Scientist: The target's only histidine sits on a loop, at a site that also takes in a glutamate-rich helix. The target is a YolD-like protein from Paenibacillus pini, and the binder is an antibody Fv.

Target sequence: MQNKDSRVKPIIDEQQWQLVEEALGSSFRERVRVTLIIFDPFEDKQLSGVVTTVNTHLKEIKLSYDDDFSWIKFSDILSAYT

Starting heavy chain (HC) and light chain (LC), each numbered sequentially: VH: QVQLVQSGAEVKKPGSSVKVSCKASGYVKGFNEMHWVRQAPGQGLEWMGWILINFEDTQYNEKFKGRVTITADKSTSTAYMELSSLRSEDTAVYYCARLVDNSLYWGQGTTVTVSS VL: DIQMTQSPSSLSASVGDRVTITCKASQNIDSYLAWYQQKPGKAPKSLISSASTLQSGVPSRFSGSGSGTDFTLTISSLQPEDFATYFCQQSYSDTYTFGQGTKVEIK

Co-folded model of the target and the binder:
């Protein structure tokens, strides 16, 4: 058990990963918004945007907003929906 | 466990095109990255390009100067490589290979013979 | 493109010998290097990923080392089934490249 101020990343089964992968792919291919639930040791975060770039080296996706963007590590994504 | 099954051997005339298929089975977490590599008789391995099947994002070896097109059918987990304007030097075994844990796992190969 | 140069291009060795193959990258590739074994008429087989990670089912006589630009594949005691051609490959850039291959022959 960790210290009481942080959390352990939940286990995501294969079916959940496939749903995340499909949502990310759909956003990239179709240029539609996707909403991501992202693991954080203290509290999950929610971000919405369009996947515009994939970095296979760093295992990250670029989530773009109107005037800004975030790089999101693939391994930190708990769920995704369009 | 990842298995890759490629379409059968082809004999082509110069100037024509060939389209090789590669069906992947088994789930691999991530971007579903598929590569195409060819090997001419008695020669080394030559990387042709990749596709991220789930994203339909591609990257190509510039050497082929737009003669190669890599596509995918995400619903069947099948990648395709089409090489146009074939020349005799395009005679080779064409492999698809799936990236798993920073290493390539290869299909059985498809022999393409270009002769008049 | 990142050029990968293997040495030697070929070698002859006896069963039981220690074999060393080197691979040099034209620029830093960190540890994004894989080694493959290919026997005649067969597809390449993955041996080592990330410079030193032995792949499942690969005998422990195979090992990889190096980072940056200089990498080594070692076979500690060559077996009859190890006579093959070996390739290194970088995955540091979006455009993969292979070394030209090293043929390991009996004798």
């Amino acid at each position: 058990m960790q210290n009481k101020d942080s959390r352990v990343k939940p286990i995501i089964d294969e079916q959940q990963w496939q749903l995340v992968e499909e949502a990310l792919g759909s956003s990239f291919r179709e240029r539609v918004r996707v909403t991501l639930i992202i693991f954080d040791p203290f509290e999950d975060k929610q971000l919405s945007g369009v996947v515009t770039t994939v970095n296979t080296h760093l295992k990250e996706i670029k989530l773009s907003y109107d005037d800004d963007f975030s790089w999101i590590k693939f391994s930190d994504i708990l769920s995704a929906y369009t | 466990q990842v298995q890759l099954v490629q379409s059968g051997a082809e004999v082509k005339k110069p100037g024509s095109s060939v389209k090789v298929s590669c069906k992947a089975s088994g789930y691999v977490k991530g971007f579903n990255e598929m590569h195409w590599v060819r090997q001419a008789p008695g020669q080394g391995l030559e990387w042709m390009g990749w596709i991220l099947i789930n994203f339909e994002d591609t990257q190509y070896n510039e050497k082929f100067k737009g003669r190669v097109t890599i596509t995918a059918d995400k619903s069947t987990s099948t990648a395709y490589m089409e090489l146009s304007s074939l020349r005799s030097e395009d005679t080779a075994v064409y492999y698809c290979a799936r990236l798993v844990d920073n290493s390539l796992y290869w299909g059985q190969g498809t022999t393409v013979t270009v002769s008049s | 493109d990142i050029q990968m140069t293997q040495s030697p291009s070929s070698l002859s060795a006896s069963v039981g010998d220690r074999v060393t193959i080197t691979c040099k990258a034209s620029q830093n590739i960190d540890s994004y290097l894989a080694w493959y074994q290919q026997k005649p008429g067969k597809a390449p087989k993955s041996l080592i990923s990330s410079a030193s990670t032995l792949q499942s089912g690969v005998p422990s006589r195979f090992s990889g080392s190096g980072s940056g630009t200089d990498f080594t594949l070692t076979i500690s005691s060559l077996q009859p089934e190890d006579f093959a051609t070996y390739f290194c490959q970088q995955s540091y850039s979006d455009t993969y490249t292979f070394g030209q291959g090293t043929k390991v022959e009996i004798k």

Colleague: All the structures and binding effects here are computed, not measured. Each step is compared with the working design, the best so far.

Scientist: Step 1 changes HC tyrosine 27 to valine, leucine 52 to asparagine and glutamate 56 to proline. Tyr27, in CDR-H1, lies against target Glu14, Gln18 and Glu21, hydrogen-bonding to Glu21. In CDR-H2, Leu52 meets target Val54 and Thr56, and Glu56 meets Arg29. This would impair recognition. True?

Colleague: True, predicted recognition is badly impaired. No reliable pose emerges, so the cause stays open.

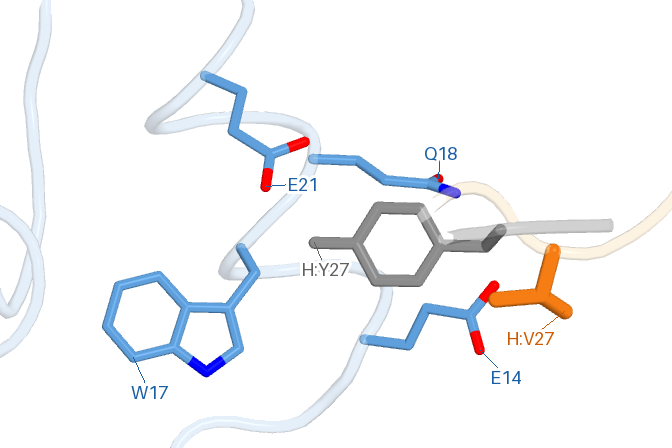
HC tyrosine 27 to valine, overlaid on the earlier pose near target Glu14, Gln18 and Glu21, with old side chain gray, new orange and target blue. Only one of the repeated predictions is pictured each time, with dashes for its possible hydrogen bonds; a bond that most other predictions lack is treated as absent in the text.

Scientist: Step 2 takes the same HC tyrosine 27 to lysine, and lysine 29 to arginine. Lys29 rests on target Trp17 and Phe74. Can this variant out-bind the working design?

Colleague: No, it is predicted to fall short. Lys27 finds no stable partner and Arg29 only grazes target Glu14. New hydrogen bonds elsewhere apparently fail to repay the lost packing.

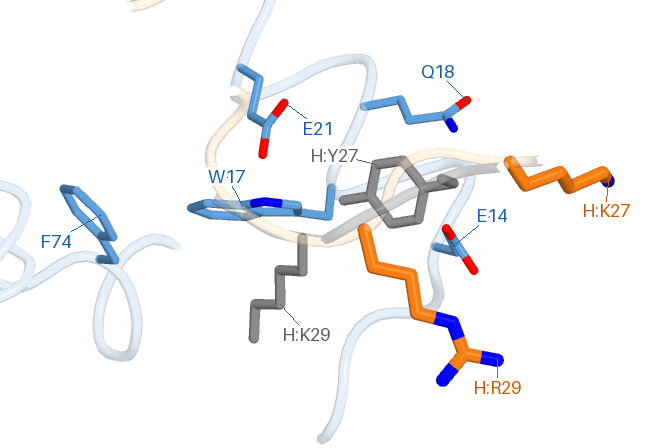
HC tyrosine 27 to lysine and lysine 29 to arginine, near target Glu14, Trp17, Glu21 and Phe74.

Scientist: Step 3 changes HC tyrosine 27 to tryptophan, LC tyrosine 92 to leucine and LC serine 93 to arginine. In CDR-L3, Tyr92 packs against target His57 and bonds to it through the backbone, while Ser93 brushes it. Positive, negative or null for affinity?

Colleague: Strongly negative, most likely. Trp27 keeps only target Gln18, and both new LC residues hardly reach His57. Loosening both the helix and the loop may explain it.

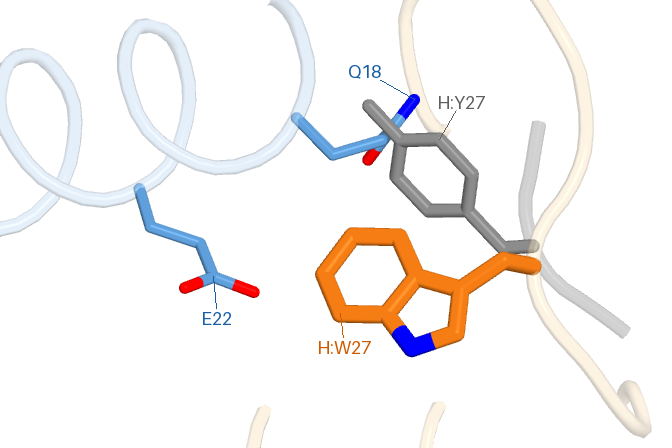
HC tyrosine 27 to tryptophan near target Gln18 and Glu22, with the old binder overlaid on the new pose.

Scientist: Step 4 changes HC tyrosine 27 to lysine, phenylalanine 31 to leucine and asparagine 54 to tyrosine. Phe31 touches target Val54, Thr56, Lys59 and Phe74; Asn54 makes a backbone hydrogen bond with Arg29. Recognition would suffer. True?

Colleague: Not true; predicted recognition improves, and this becomes the working design. Tyr54 keeps that bond, adds one to target Gln18 and lies across Glu21 and Glu22. Lys27 meets Gln15 and Gln18, while Leu31 retains Thr56 and Phe74. HC Lys74 loses its salt bridge to target Glu22. The tyrosine's wider coverage of the helix plausibly helps, though no replacement is isolated.

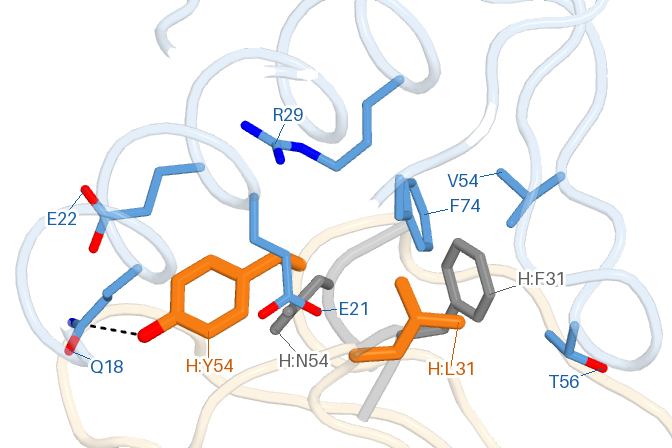
HC phenylalanine 31 to leucine and asparagine 54 to tyrosine, near target Gln18, Glu21, Glu22, Thr56 and Phe74.

Scientist: Step 5 changes HC leucine 52 to threonine, tyrosine 54 to phenylalanine and aspartate 57 to tyrosine. Asp57 leans on target Phe28. Can this bind more tightly?

Colleague: No, the prediction falls far short, with no trustworthy pose. Phenylalanine lacks tyrosine's hydrogen-bonding hydroxyl, and threonine offers target Val54 less hydrophobic surface; either could matter.

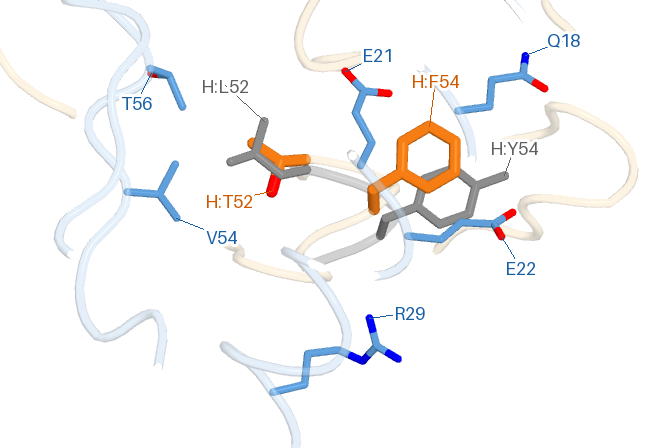
HC tyrosine 54 to phenylalanine and leucine 52 to threonine, near target Gln18, Glu21, Val54 and Thr56.

Scientist: Step 6 changes HC lysine 29 to arginine, aspartate 57 to histidine and asparagine 102 to aspartate. Lys29 now bonds to the backbone of target Ile12 and touches Asp13 and Glu14. Asp57 still meets Phe28, and Asn102, in CDR-H3, skims Lys59. How does affinity fare?

Colleague: Positive, most likely, and all three join the working design. Asp102 forms a salt bridge with target Lys59, HC His57 keeps Phe28, and HC Arg29 lightly touches Ile12, Glu14 and Trp17. The new charge pair is a plausible contributor. Both replacements from step 2 are now present, so their surroundings seem to matter.

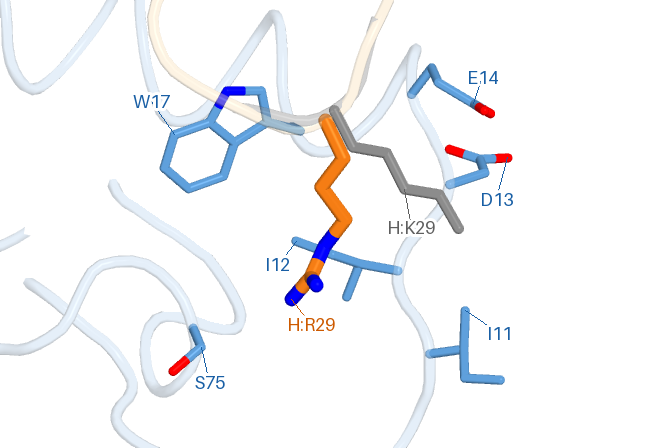
HC lysine 29 to arginine, near target Ile12, Asp13, Glu14 and Trp17.

Scientist: Step 7 returns HC tyrosine 54 to asparagine and changes HC histidine 57 to phenylalanine. They lie on the target's helix and its Phe28, respectively. This would hurt recognition. True?

Colleague: True, and the predicted loss is large. Phe57 still meets target Phe28, but Asn54 keeps only the backbone bond to Arg29, and HC Leu31 and Asn32 lose contacts with Glu21. The tyrosine may help seat CDR-H1 as well.

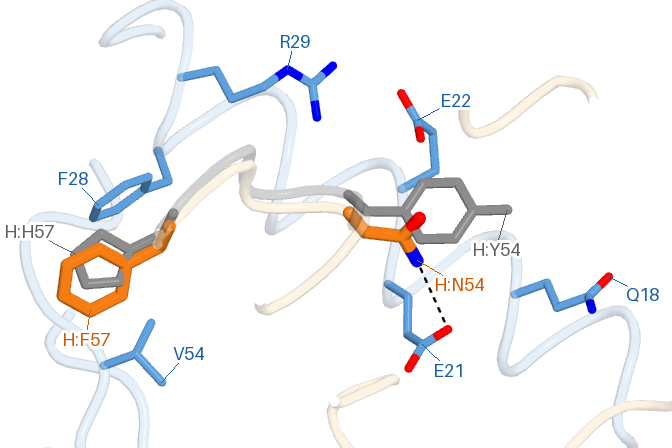
HC tyrosine 54 to asparagine and histidine 57 to phenylalanine, near target Gln18, Glu21, Phe28 and Arg29.

Scientist: Step 8 changes HC lysine 27 to arginine, HC leucine 52 to methionine and LC serine 91 to asparagine. Lys27 touches target Glu14 and Gln15, Leu52 covers Val54 and Thr56, and Ser91 grazes His57. Can it beat the working design?

Colleague: No, predicted binding is much weaker. Arg27 loses target Gln15, while Met52 and Asn91 keep their predecessors' partners. These contacts don't explain so large a drop.

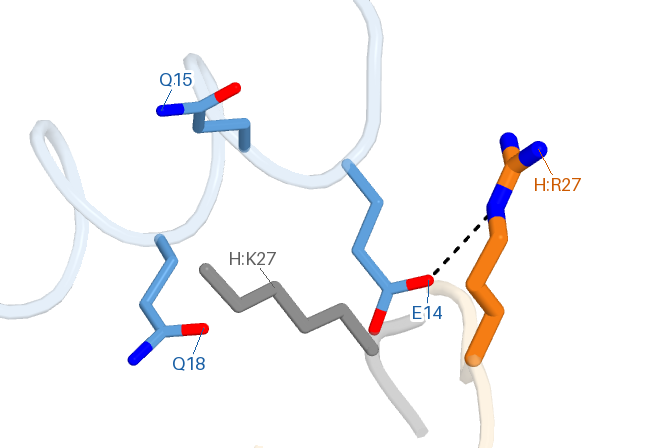
HC lysine 27 to arginine, near target Glu14, Gln15 and Gln18.

Scientist: Step 9 changes HC leucine 52 to threonine, HC tyrosine 54 to histidine and LC tyrosine 32 to phenylalanine. Tyr32, in CDR-L1, rests against target His57. Your rating for affinity?

Colleague: Very negative, most likely, and the pose is unresolved. Shorter side chains at HC 52 and 54 may not reach their partners, but the LC replacement could contribute too.

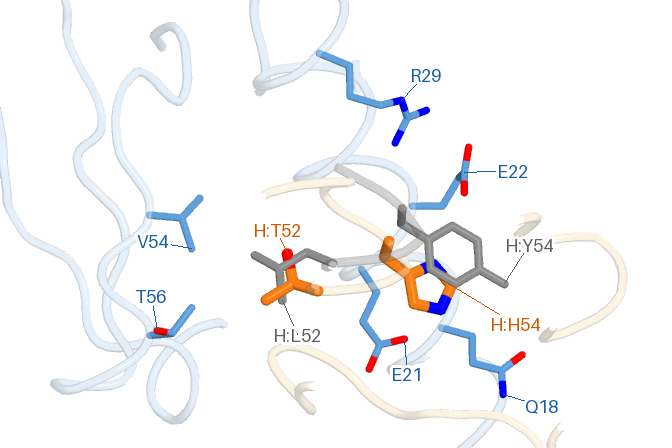
HC tyrosine 54 to histidine and leucine 52 to threonine, near target Gln18, Glu21, Val54 and Thr56.

Scientist: Step 10 changes HC tyrosine 54 to aspartate and phenylalanine 55 to glutamine. Phe55 nestles among target Leu24, Gly25, Phe28 and Val54. Recognition would be impaired. True?

Colleague: True, severely so in the prediction, which settles on no pose. Aspartate would bring negative charge near target Glu21 and Glu22, and glutamine a polar group into a hydrophobic patch.

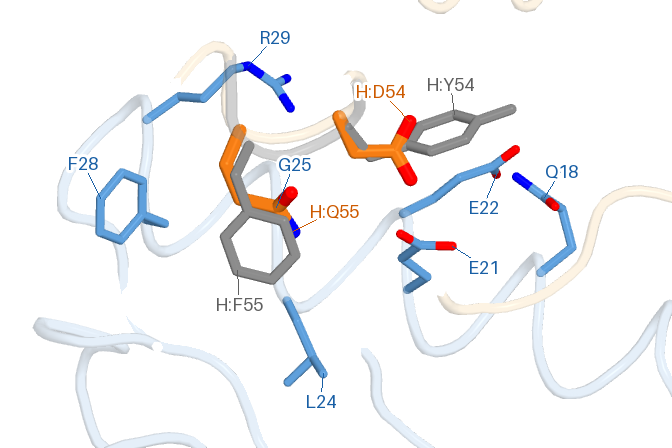
HC phenylalanine 55 to glutamine and tyrosine 54 to aspartate, overlaid on the earlier pose near target Glu21, Glu22, Leu24 and Phe28.

Scientist: Step 11 changes HC asparagine 32 to serine, tyrosine 54 to threonine and phenylalanine 55 to histidine. Asn32 holds target Glu21 through backbone and side-chain hydrogen bonds. Can this out-bind the working design?

Colleague: No, it is expected to fall well short, without a dependable pose. Histidine keeps a ring but is smaller and more polar, and the other two side chains shrink, probably weakening the hold on the helix.

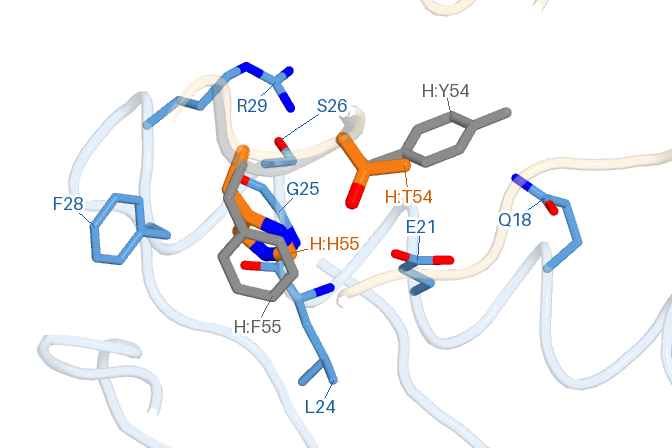
HC phenylalanine 55 to histidine and tyrosine 54 to threonine, overlaid on the earlier pose near target Gln18, Glu21, Leu24 and Phe28.

Scientist: Step 12 changes HC valine 28 to phenylalanine, glycine 30 to leucine and phenylalanine 55 to leucine. Val28 brushes target Glu14 and Trp17, and Gly30's backbone bonds to Trp17. Positive, negative or null?

Colleague: Heavily negative for affinity, most likely. The pose shifts, and the new HC Phe28 finds no lasting partner. Leu55 keeps target Phe28 and Val54 but loses Leu24 and Gly25. Leu30 trades Trp17 for Glu21, Leu24 and Phe74, so its bulk may displace the binder.

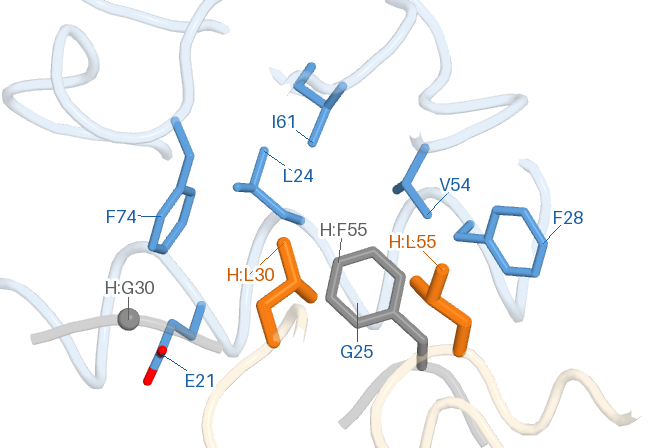
HC phenylalanine 55 to leucine and glycine 30 to leucine, near target Glu21, Leu24, Phe28 and Phe74.

Scientist: Step 13 changes HC phenylalanine 55 to proline, HC glutamate 56 to tyrosine and LC tyrosine 32 to phenylalanine. These touch the target's hydrophobic patch, Arg29 and His57, respectively. Recognition would decline. True?

Colleague: True, the predicted decline is steep, and no credible pose remains. Proline removes the aromatic ring and may distort CDR-H2, while Tyr56 gives up a negative charge beside target Arg29.

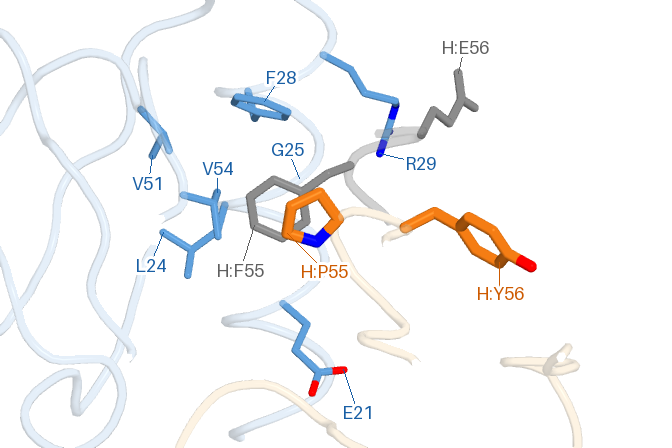
HC phenylalanine 55 to proline and glutamate 56 to tyrosine, near target Leu24, Phe28, Arg29 and Val54.

Scientist: Step 14 changes HC lysine 27 to arginine, beside target Glu14 and Gln15, and phenylalanine 55 to asparagine, on the hydrophobic patch. Can this bind better?

Colleague: No, it is predicted to trail badly, with placement uncertain. A small amide probably cannot cover that patch, though Arg27 also appears in step 8 and may share the blame.

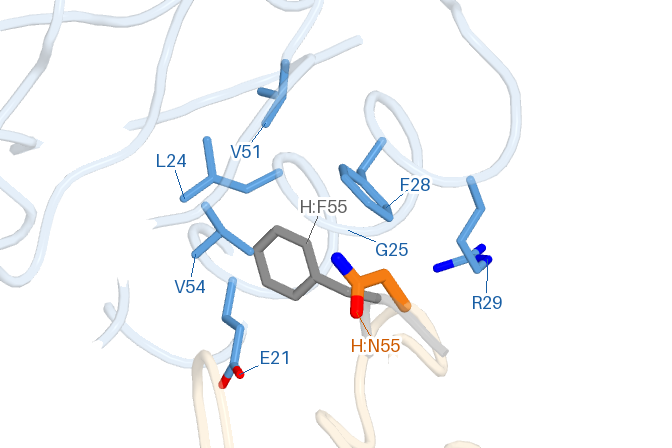
HC phenylalanine 55 to asparagine, overlaid on the earlier pose near target Leu24, Gly25, Phe28 and Val54.

Scientist: Step 15 changes HC arginine 29 to leucine, asparagine 32 to phenylalanine and tyrosine 54 to isoleucine. Arg29 skims target Ile12, Glu14 and Trp17, while the other two share Glu21. What is the effect on affinity?

Colleague: Sharply negative, most likely. Leu29 just reaches target Glu21, Phe32 makes no steady contact, and Ile54 keeps only the backbone bond to target Arg29. Hydrophobic side chains cannot supply the hydrogen bonds this polar helix face seems to favor.

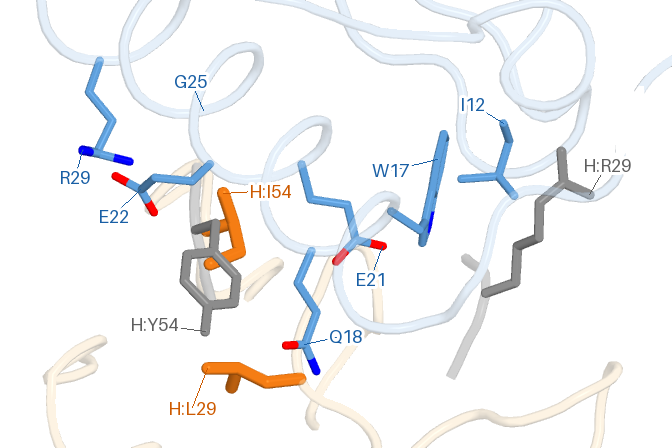
HC tyrosine 54 to isoleucine and arginine 29 to leucine, near target Trp17, Gln18, Glu21 and Glu22.

Scientist: Step 16 changes HC glycine 30 to serine and LC tyrosine 32 to aspartate. Gly30 has its backbone bond to target Trp17, and Tyr32 lies against His57. This would impair recognition. True?

Colleague: Not true; predicted recognition improves, and both replacements are kept. Ser30 preserves the Trp17 bond, Asp32 hydrogen-bonds to target His57, and HC His57 gains contact with target Val54. A carboxylate suits histidine's hydrogen-bond donor, though the gain can't be assigned to either replacement alone.

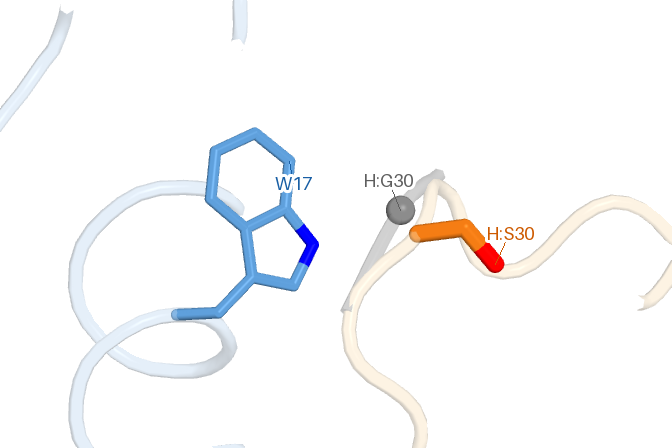
HC glycine 30 to serine, beside target Trp17.

Scientist: Which design is best overall?

Colleague: That one, combining steps 4, 6 and 16. It is predicted to bind far better than the start, with a confidently modelled interface.

Final sequences: VH: QVQLVQSGAEVKKPGSSVKVSCKASGKVRSLNEMHWVRQAPGQGLEWMGWILIYFEHTQYNEKFKGRVTITADKSTSTAYMELSSLRSEDTAVYYCARLVDDSLYWGQGTTVTVSS VL: DIQMTQSPSSLSASVGDRVTITCKASQNIDSDLAWYQQKPGKAPKSLISSASTLQSGVPSRFSGSGSGTDFTLTISSLQPEDFATYFCQQSYSDTYTFGQGTKVEIK

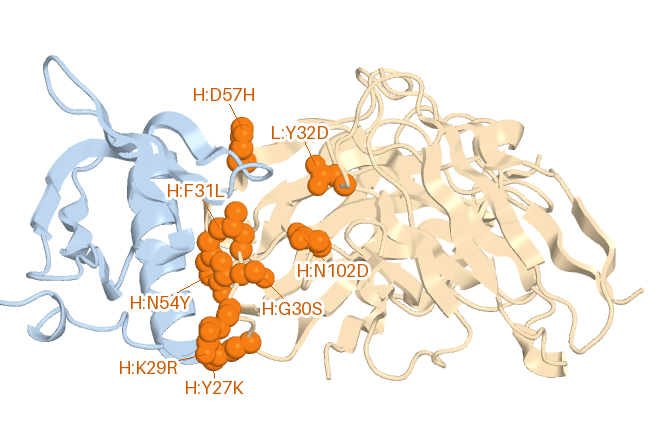
The final complex, target pale blue and binder pale orange, with side chains differing from the start as orange spheres.

Scientist: So what does this target want from a binder?

Colleague: The predictions favor two aromatic residues in CDR-H2: Phe55 on target Leu24, Gly25, Phe28 and Val54, and Tyr54 across Gln18, Glu21 and Glu22. Beside them, HC Leu52 covers target Val54 and Thr56. Every variant replacing one of these three fares far worse, although always with other replacements present.

Around that core, they favor matched polar partners: HC Asn32 for target Glu21, HC Lys27 near Glu14 and Gln18, HC Asp102 for Lys59, and LC Asp32 for His57. They argue against bulk at HC 30, smaller or polar residues at HC 55, and trading the hydrogen-bonding side chains at HC 32 and 54 for purely hydrophobic ones.